The target is the sulfurtransferase TusA from Rhodobacterales.

Target sequence: MITKLDTKGLLCPLPVLKARKTLSKLAQGDILHVYATDPAAIVDMPHYCAESGHILLDIEEQSDGVTLYKIEKN

Starting nanobody, numbered sequentially along its chain: EVQLVESGGGLVQPGRSLTLSCAASGFTLSTYIAGWYRQAPGKQRELVAAIYGTIIVYADSVKGRFTISRDNAKNSIYLQMNSLRPEDTALYYCAAINPYGTTEIYWGQGTQVTVSS

Co-folded model of the target and the binder:
């Protein structure tokens, strides 16, 4: 199951905090797609995944300064 | 063997500049999130700057003074530190974060930067 989470325009720490809240509601193996524009997310998301044990599947640069983070609930 | 080796630290006066270097071996640094962290005595390790693809991030405290760069041919990143202040005194670490699969963070041993009159 893939869930989308829009955090465009939000600044650190909000994208990771919202991702954490959404992941807490997902089942193991579910996938979260987080859309973010804050460049700090490039380090915040991997650090969160390392700390939490969730799996960072991909970081995809999109248009208009948007970066997509694909995270598997573990 | 995966290694990150920092160099370029030293003792400098306030207002001066230093360039830190980090050379990676055993993996291709450009496919990782690469960055600089620092830790002052009694403080937590904090991000200074990071680079991945076209994305560059800086800590607010260093914006406009520090510049991260990457040389893919040398499998290296650099930190140009200008207008150094006593509060920049810290042990500076190179880090590489694997952005795929199980997240792993590789750390260097660190290079000391001391800014003092």

All structures and changes in binding described here are computed predictions, not measurements.

The first variant puts leucine in place of Pro99, a residue in the binder's CDR3 loop that rests against the target's Ile59. By the model, it is far less likely to bind than the starting design, which remains the running best. No reliable bound arrangement emerges, so there are no new contacts to inspect. Proline restricts the backbone, and the loop may depend on that stiffness.

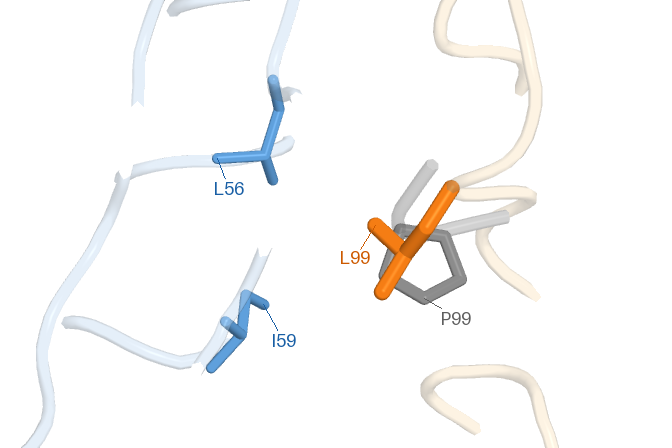
Leucine in place of Pro99 near target Leu56 and Ile59, with the old side chain gray, the new one orange and the target's residues blue. These views use one predicted model apiece and draw its polar contacts as dashes; the text counts only contacts that most of the models share.

Next comes arginine in place of Gly53, a CDR2 residue that only grazes the target's Glu61. The swap is expected to enhance affinity, and this variant becomes the running best. Arg53 hydrogen-bonds to the backbone of target Ile59 and lies against Glu61. The long side chain probably helps by reaching surface that glycine cannot, and its positive charge may suit this acidic strand.

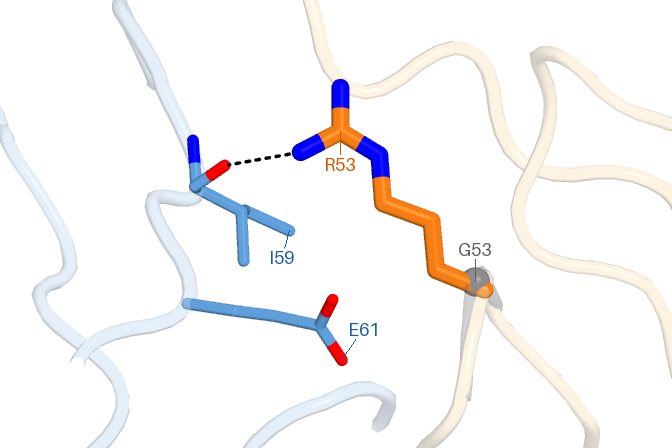
Arginine in place of Gly53, beside the target's Ile59 and Glu61.

Two CDR3 swaps come together: asparagine in place of Tyr100, which leans on target Asp58, and leucine in place of Gly101, whose backbone hydrogen-bonds to that of target Leu56. The predicted effect is positive, and both are carried forward. Asn100 hydrogen-bonds to the backbone of target Leu57, while Leu101 has no lasting contact. The binder's Thr102 now meets target Pro46 and Cys49, its Ile97 gives up Pro46 and settles on His47, and its Pro99 and Ile33 leave Ile59 and Ile42, respectively. A reseated loop may explain the gain, but neither swap can be credited alone.

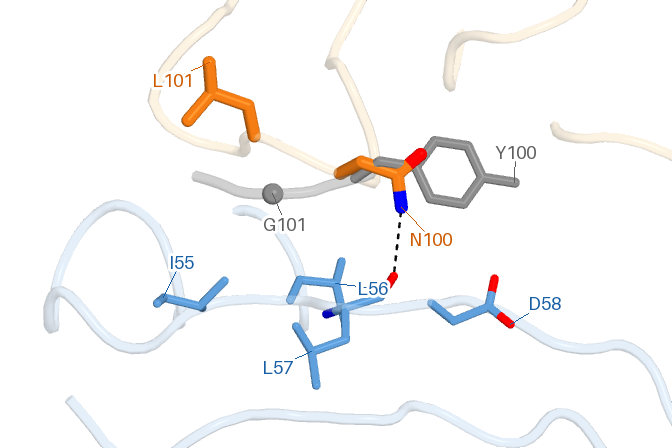
Asparagine in place of Tyr100 and leucine in place of Gly101, along target Ile55, Leu56, Leu57 and Asp58.

Leucine is then tried in place of Ile97, the CDR3 residue touching the target's His47. This is expected to reduce affinity and is not kept. Leu97 touches target Pro46 instead, and the binder's Thr102 loses both its contact with target Cys49 and its hydrogen bond to the backbone of target Ala50. Leucine and isoleucine are the same size, so the branching pattern seems to matter.

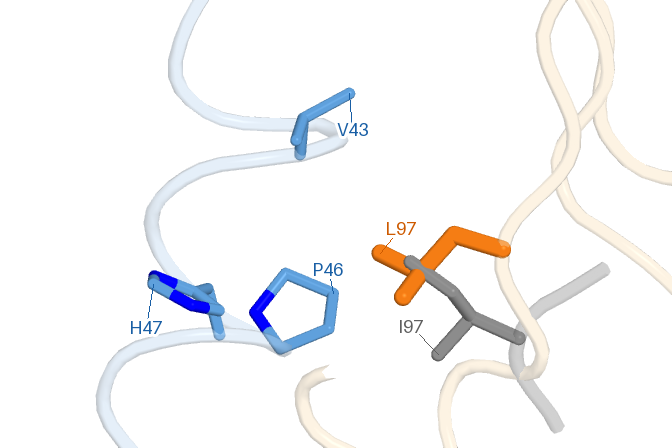
Leucine in place of Ile97, with target Val43, Pro46 and His47.

Another variant has tyrosine in place of Arg53, which in the model of the running best only brushes target Ile59 and Glu61. The predicted effect is strongly negative, so arginine stays. The model cannot place this binder with confidence. Such light contacts do not explain so large a drop, though arginine's charge or flexibility may contribute.

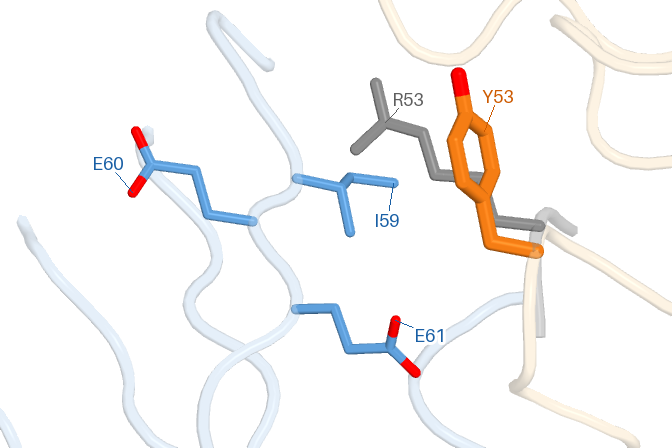
Tyrosine in place of Arg53, next to target Ile59, Glu60 and Glu61.

Tyrosine in place of Val57 is paired with isoleucine in place of Thr102. In CDR2, Val57 covers the target's Pro39, Ala40 and Ile42; in CDR3, Thr102 nestles among target Pro46, Cys49, Ala50 and Leu56 and hydrogen-bonds to the Ala50 backbone. The model finds this variant much less likely to bind, and both swaps are dropped. Tyr57 retains Pro39 and Ala40, Ile102 keeps its neighbours without the hydrogen bond, and binder Ile97 leaves target His47. Losing threonine's hydroxyl is a plausible cause, although the pairing leaves the blame uncertain.

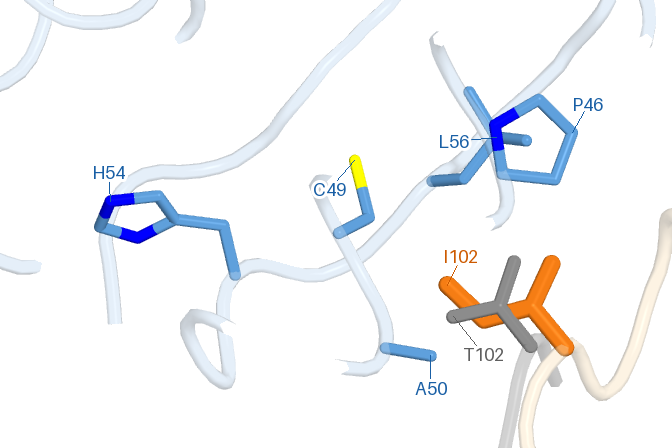
Isoleucine in place of Thr102, among target Pro46, Cys49, Ala50, His54 and Leu56.

With phenylalanine in place of Ile97, the binder's contact with target His47 is varied again. A large reduction in affinity is expected, and the running best stands. No dependable complex is predicted. The rigid ring may be too bulky for the space beside the target's helix.

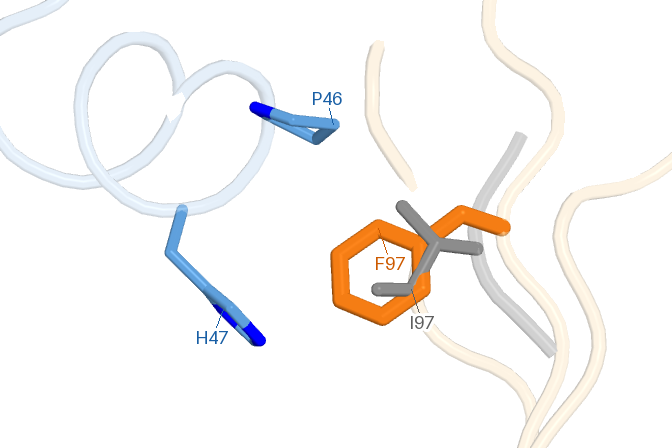
Phenylalanine in place of Ile97, by the target's Pro46 and His47.

The next variant combines valine in place of Ile33, a CDR1 residue touching target Pro46, with alanine in place of Tyr52, a CDR2 residue touching target Ile59. By the model, binding becomes far less likely, and neither swap is retained. The binder has no convincing position on the target. Both swaps remove nonpolar surface, which probably leaves gaps, but this variant cannot separate their effects.

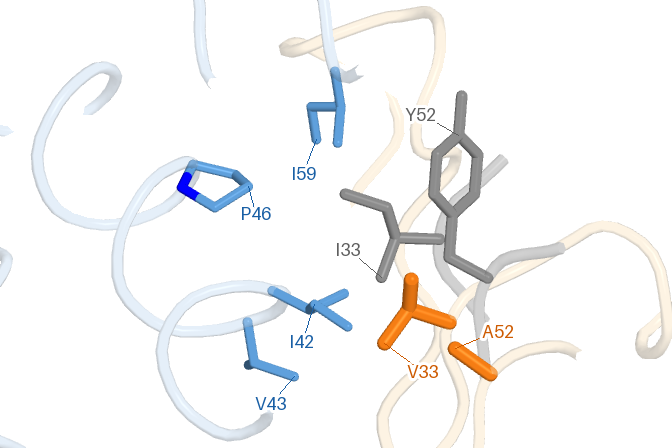
Valine in place of Ile33 and alanine in place of Tyr52, with target Ile42, Val43, Pro46 and Ile59.

Aspartate in place of Ile97 puts an acidic side chain where the binder meets target His47. The predicted effect is sharply negative, and isoleucine remains. The model offers no trustworthy complex. Aspartate can pair with histidine, but here the cost of burying a charge and losing hydrophobic packing probably outweighs any attraction.

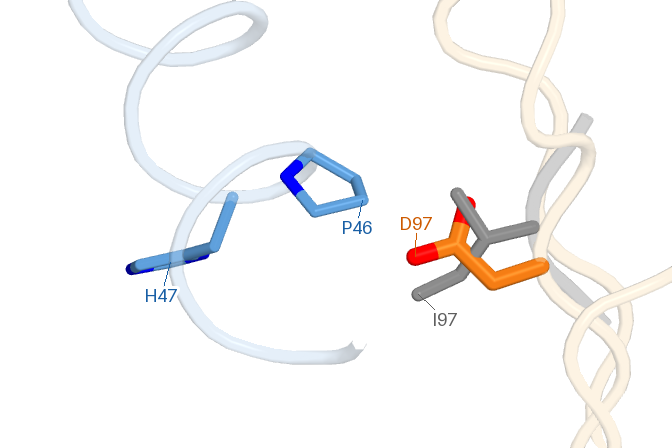
Aspartate in place of Ile97, near target Pro46 and His47.

Isoleucine in place of Val57 now accompanies arginine in place of Thr102. The valine touches target Pro39, Ala40 and Ile42, while the threonine sits among target Pro46, Cys49, Ala50 and Leu56, hydrogen-bonded to the Ala50 backbone. Together the swaps are expected to reduce affinity greatly, so both are set aside. Ile57 adds target Val43, but Arg102 makes no stable contact. The binder's Ile33, Ile97 and Pro99 regain contacts from the starting design, while its Thr54 and Ile55 lose packing against target Glu61 and Thr67, respectively. Arginine probably cannot fit threonine's niche, though its effect is not isolated.

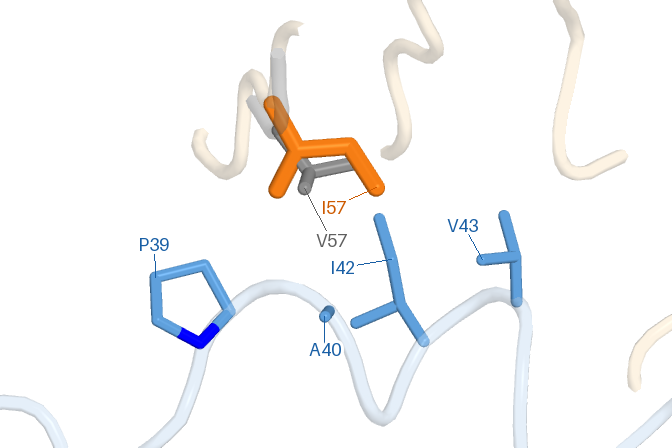
Isoleucine in place of Val57, against target Pro39, Ala40, Ile42 and Val43.

In CDR2, tryptophan goes in place of the binder's own Ala50, which lightly touches target Ile42 and Val43. The model rates this variant far less likely to bind, and alanine is kept. No clear binding arrangement is found. There is probably too little room against the helix for so large a side chain.

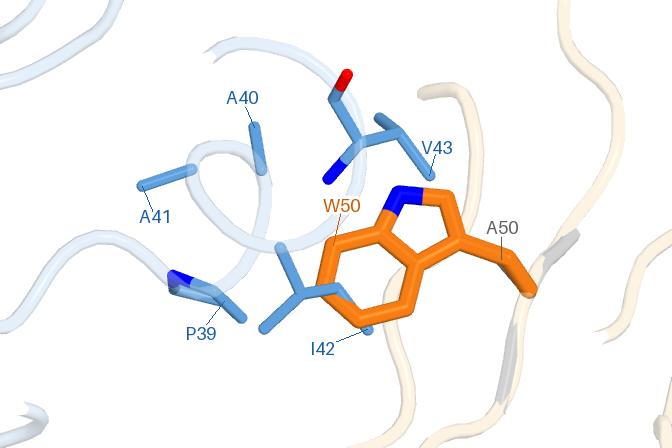
Tryptophan in place of binder Ala50, overlaid on the earlier design's pose, with the target's Pro39 through Val43.

Alanine in place of Arg53 changes the binder side chain that skims target Ile59 and Glu61. Predicted affinity falls steeply, leaving the running best unchanged. The complex is too uncertain for its contacts to be read. Since glycine, tyrosine and alanine all fare worse here, arginine's combination of reach and positive charge seems to matter more than size alone.

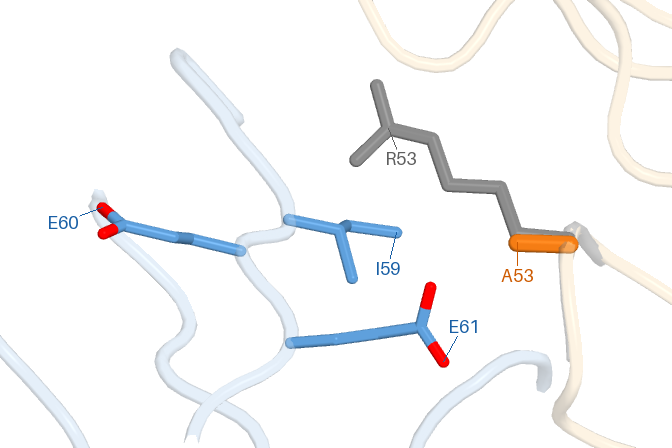
Alanine in place of Arg53, superimposed on the earlier design's pose, beside target Ile59, Glu60 and Glu61.

Valine in place of Ile33 is now tried alone, at the binder's contact with target Pro46. The predicted effect is large and negative, and the swap is discarded. The model again fails to settle on a complex, suggesting that isoleucine's extra carbon is needed to fill the space. This swap could by itself account for the earlier paired result, which leaves the importance of binder Tyr52 unresolved.

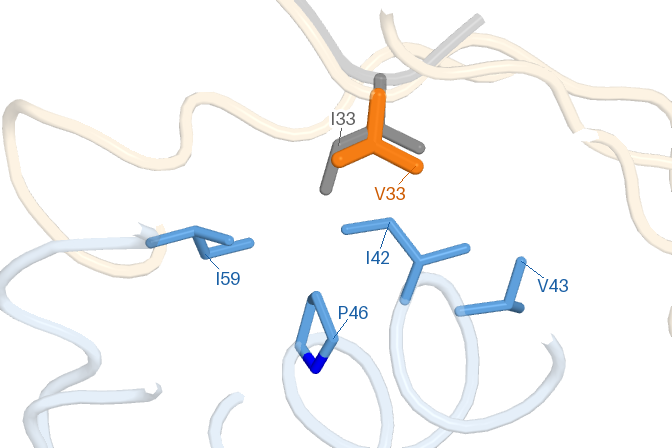
Valine in place of Ile33, with target Ile42, Val43, Pro46 and Ile59.

The following variant carries arginine in place of Thr54, a CDR2 residue that both touches and hydrogen-bonds to target Glu61. It is less likely to bind, by the model, so threonine stays. Arg54 forms a salt bridge with Glu61; elsewhere, binder Thr103 gains target Ala50 and binder Thr102 loses target Cys49. The salt bridge may not repay the cost of stripping water from a long, flexible side chain and holding it still.

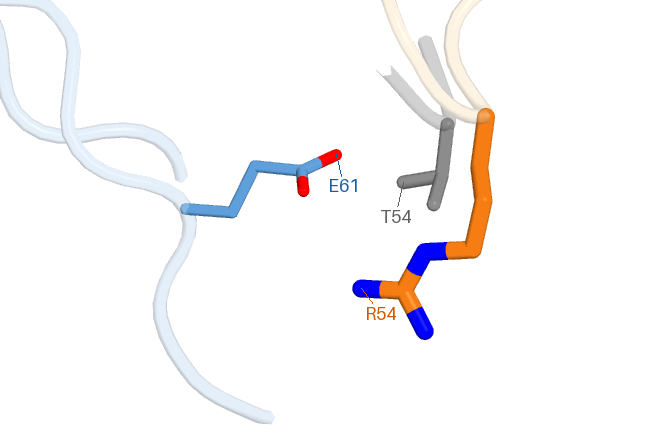
Arginine in place of Thr54, with the target's Glu61.

Methionine goes in place of Ile105, a CDR3 residue in faint contact with target His47. This is expected to reduce affinity substantially and is not adopted. Met105 has no persistent contact. The binder's Arg53 gains a salt bridge to target Asp58 and its Ile97 reaches Val43, but its framework loses the hydrogen bond from Tyr37 to target His47 and the contact from Leu47 to Val43. Binder Thr54 also loses its packing against Glu61. Ile105 may therefore help set how the whole binder sits.

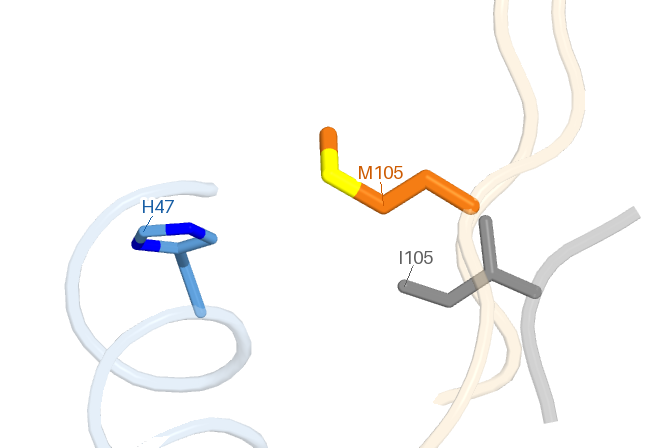
Methionine in place of Ile105, near the target's His47.

Serine in place of Ile105 brings a small polar group to the same binder position at the edge of target His47. Here the model makes binding much less likely, and isoleucine is retained. No credible complex results. Taken with methionine, this suggests that a branched hydrophobic side chain supports the loop, since the slight direct contact hardly explains either loss.

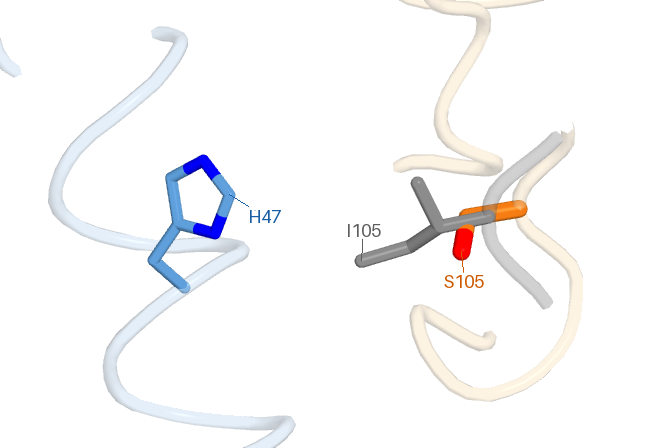
Serine in place of Ile105, laid over the earlier design's pose, near target His47.

Phenylalanine is tried in place of Val57, the binder residue lying over target Pro39, Ala40 and Ile42. The predicted effect is positive, making this variant the running best. Phe57 keeps Pro39 and Ala40 but not Ile42, and binder Thr103 gains contact with target Ala50. A flat ring may cover the proline at the start of the helix more effectively. Tyrosine and isoleucine appeared here only alongside swaps of Thr102, which may have masked any benefit.

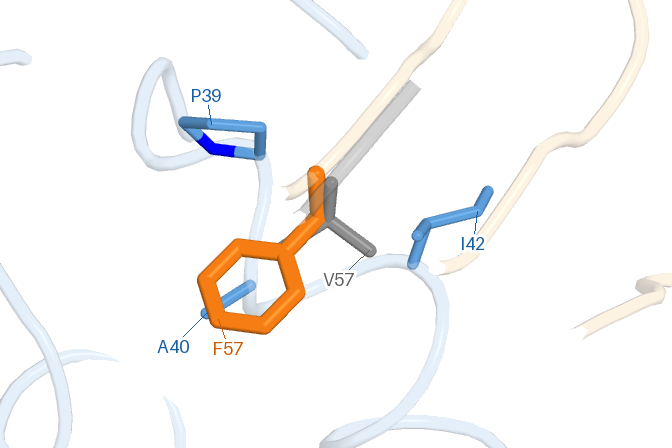
Phenylalanine in place of Val57, with target Pro39, Ala40 and Ile42.

On this background, leucine is again put in place of Ile97, which still touches target His47. The swap is expected to reduce affinity markedly and is left out. As before, Leu97 shifts to target Pro46, and binder Thr102 loses its hydrogen bond to the backbone of target Ala50. The repetition suggests that Ile97 helps hold CDR3 where that bond can form.

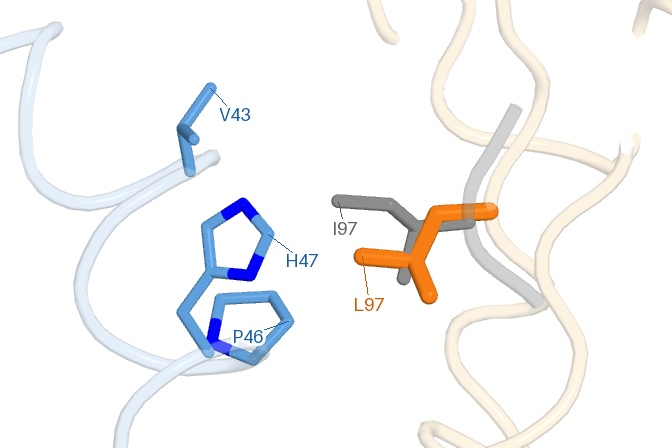
Leucine in place of Ile97 in the Phe57 design, with target Val43, Pro46 and His47.

The best design overall carries arginine in place of Gly53, phenylalanine in place of Val57, asparagine in place of Tyr100 and leucine in place of Gly101. By the model it is far more likely to bind than the start, with moderate confidence in the predicted interface.

Its sequence is: EVQLVESGGGLVQPGRSLTLSCAASGFTLSTYIAGWYRQAPGKQRELVAAIYRTIIFYADSVKGRFTISRDNAKNSIYLQMNSLRPEDTALYYCAAINPNLTTEIYWGQGTQVTVSS

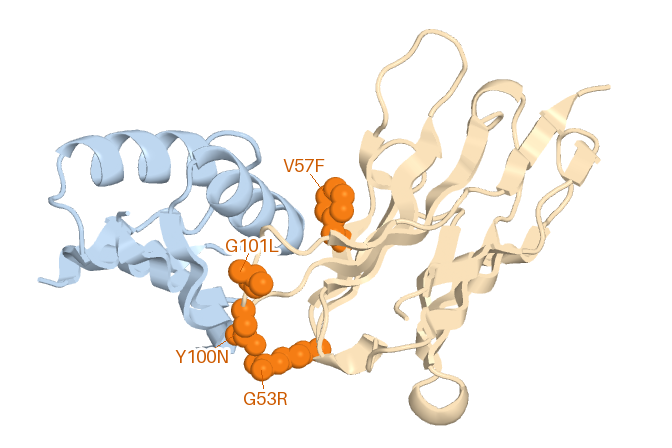
The whole final complex, with the target pale blue, the binder pale orange and the side chains that differ from the start as orange spheres.

The predictions favor a binder that fits closely against the target's helix from Pro39 to Ala50 and offers polar partners to the neighbouring strand. Along the helix, that means phenylalanine at binder position 57, isoleucine at 33 and 97, a small residue at 50, and probably threonine at 102 for its backbone hydrogen bond. The binder's Tyr37, Leu47, Tyr52 and Ile55 also carry the interface, though none is varied alone. At the strand, the favored residues are binder Arg53, reaching the backbone of target Ile59, and the compact Thr54, hydrogen-bonded to target Glu61. In CDR3, Asn100 and Leu101 are favored as a pair, and Pro99 and Ile105 appear worth keeping, perhaps for loop shape, since none has a firm target contact in the final complex.

The predictions argue against bulk at binder position 50, a ring, negative charge or altered branching at 97, and a shorter side chain at 33. Even conservative swaps can be costly on this surface, and an added salt bridge does not by itself raise predicted affinity.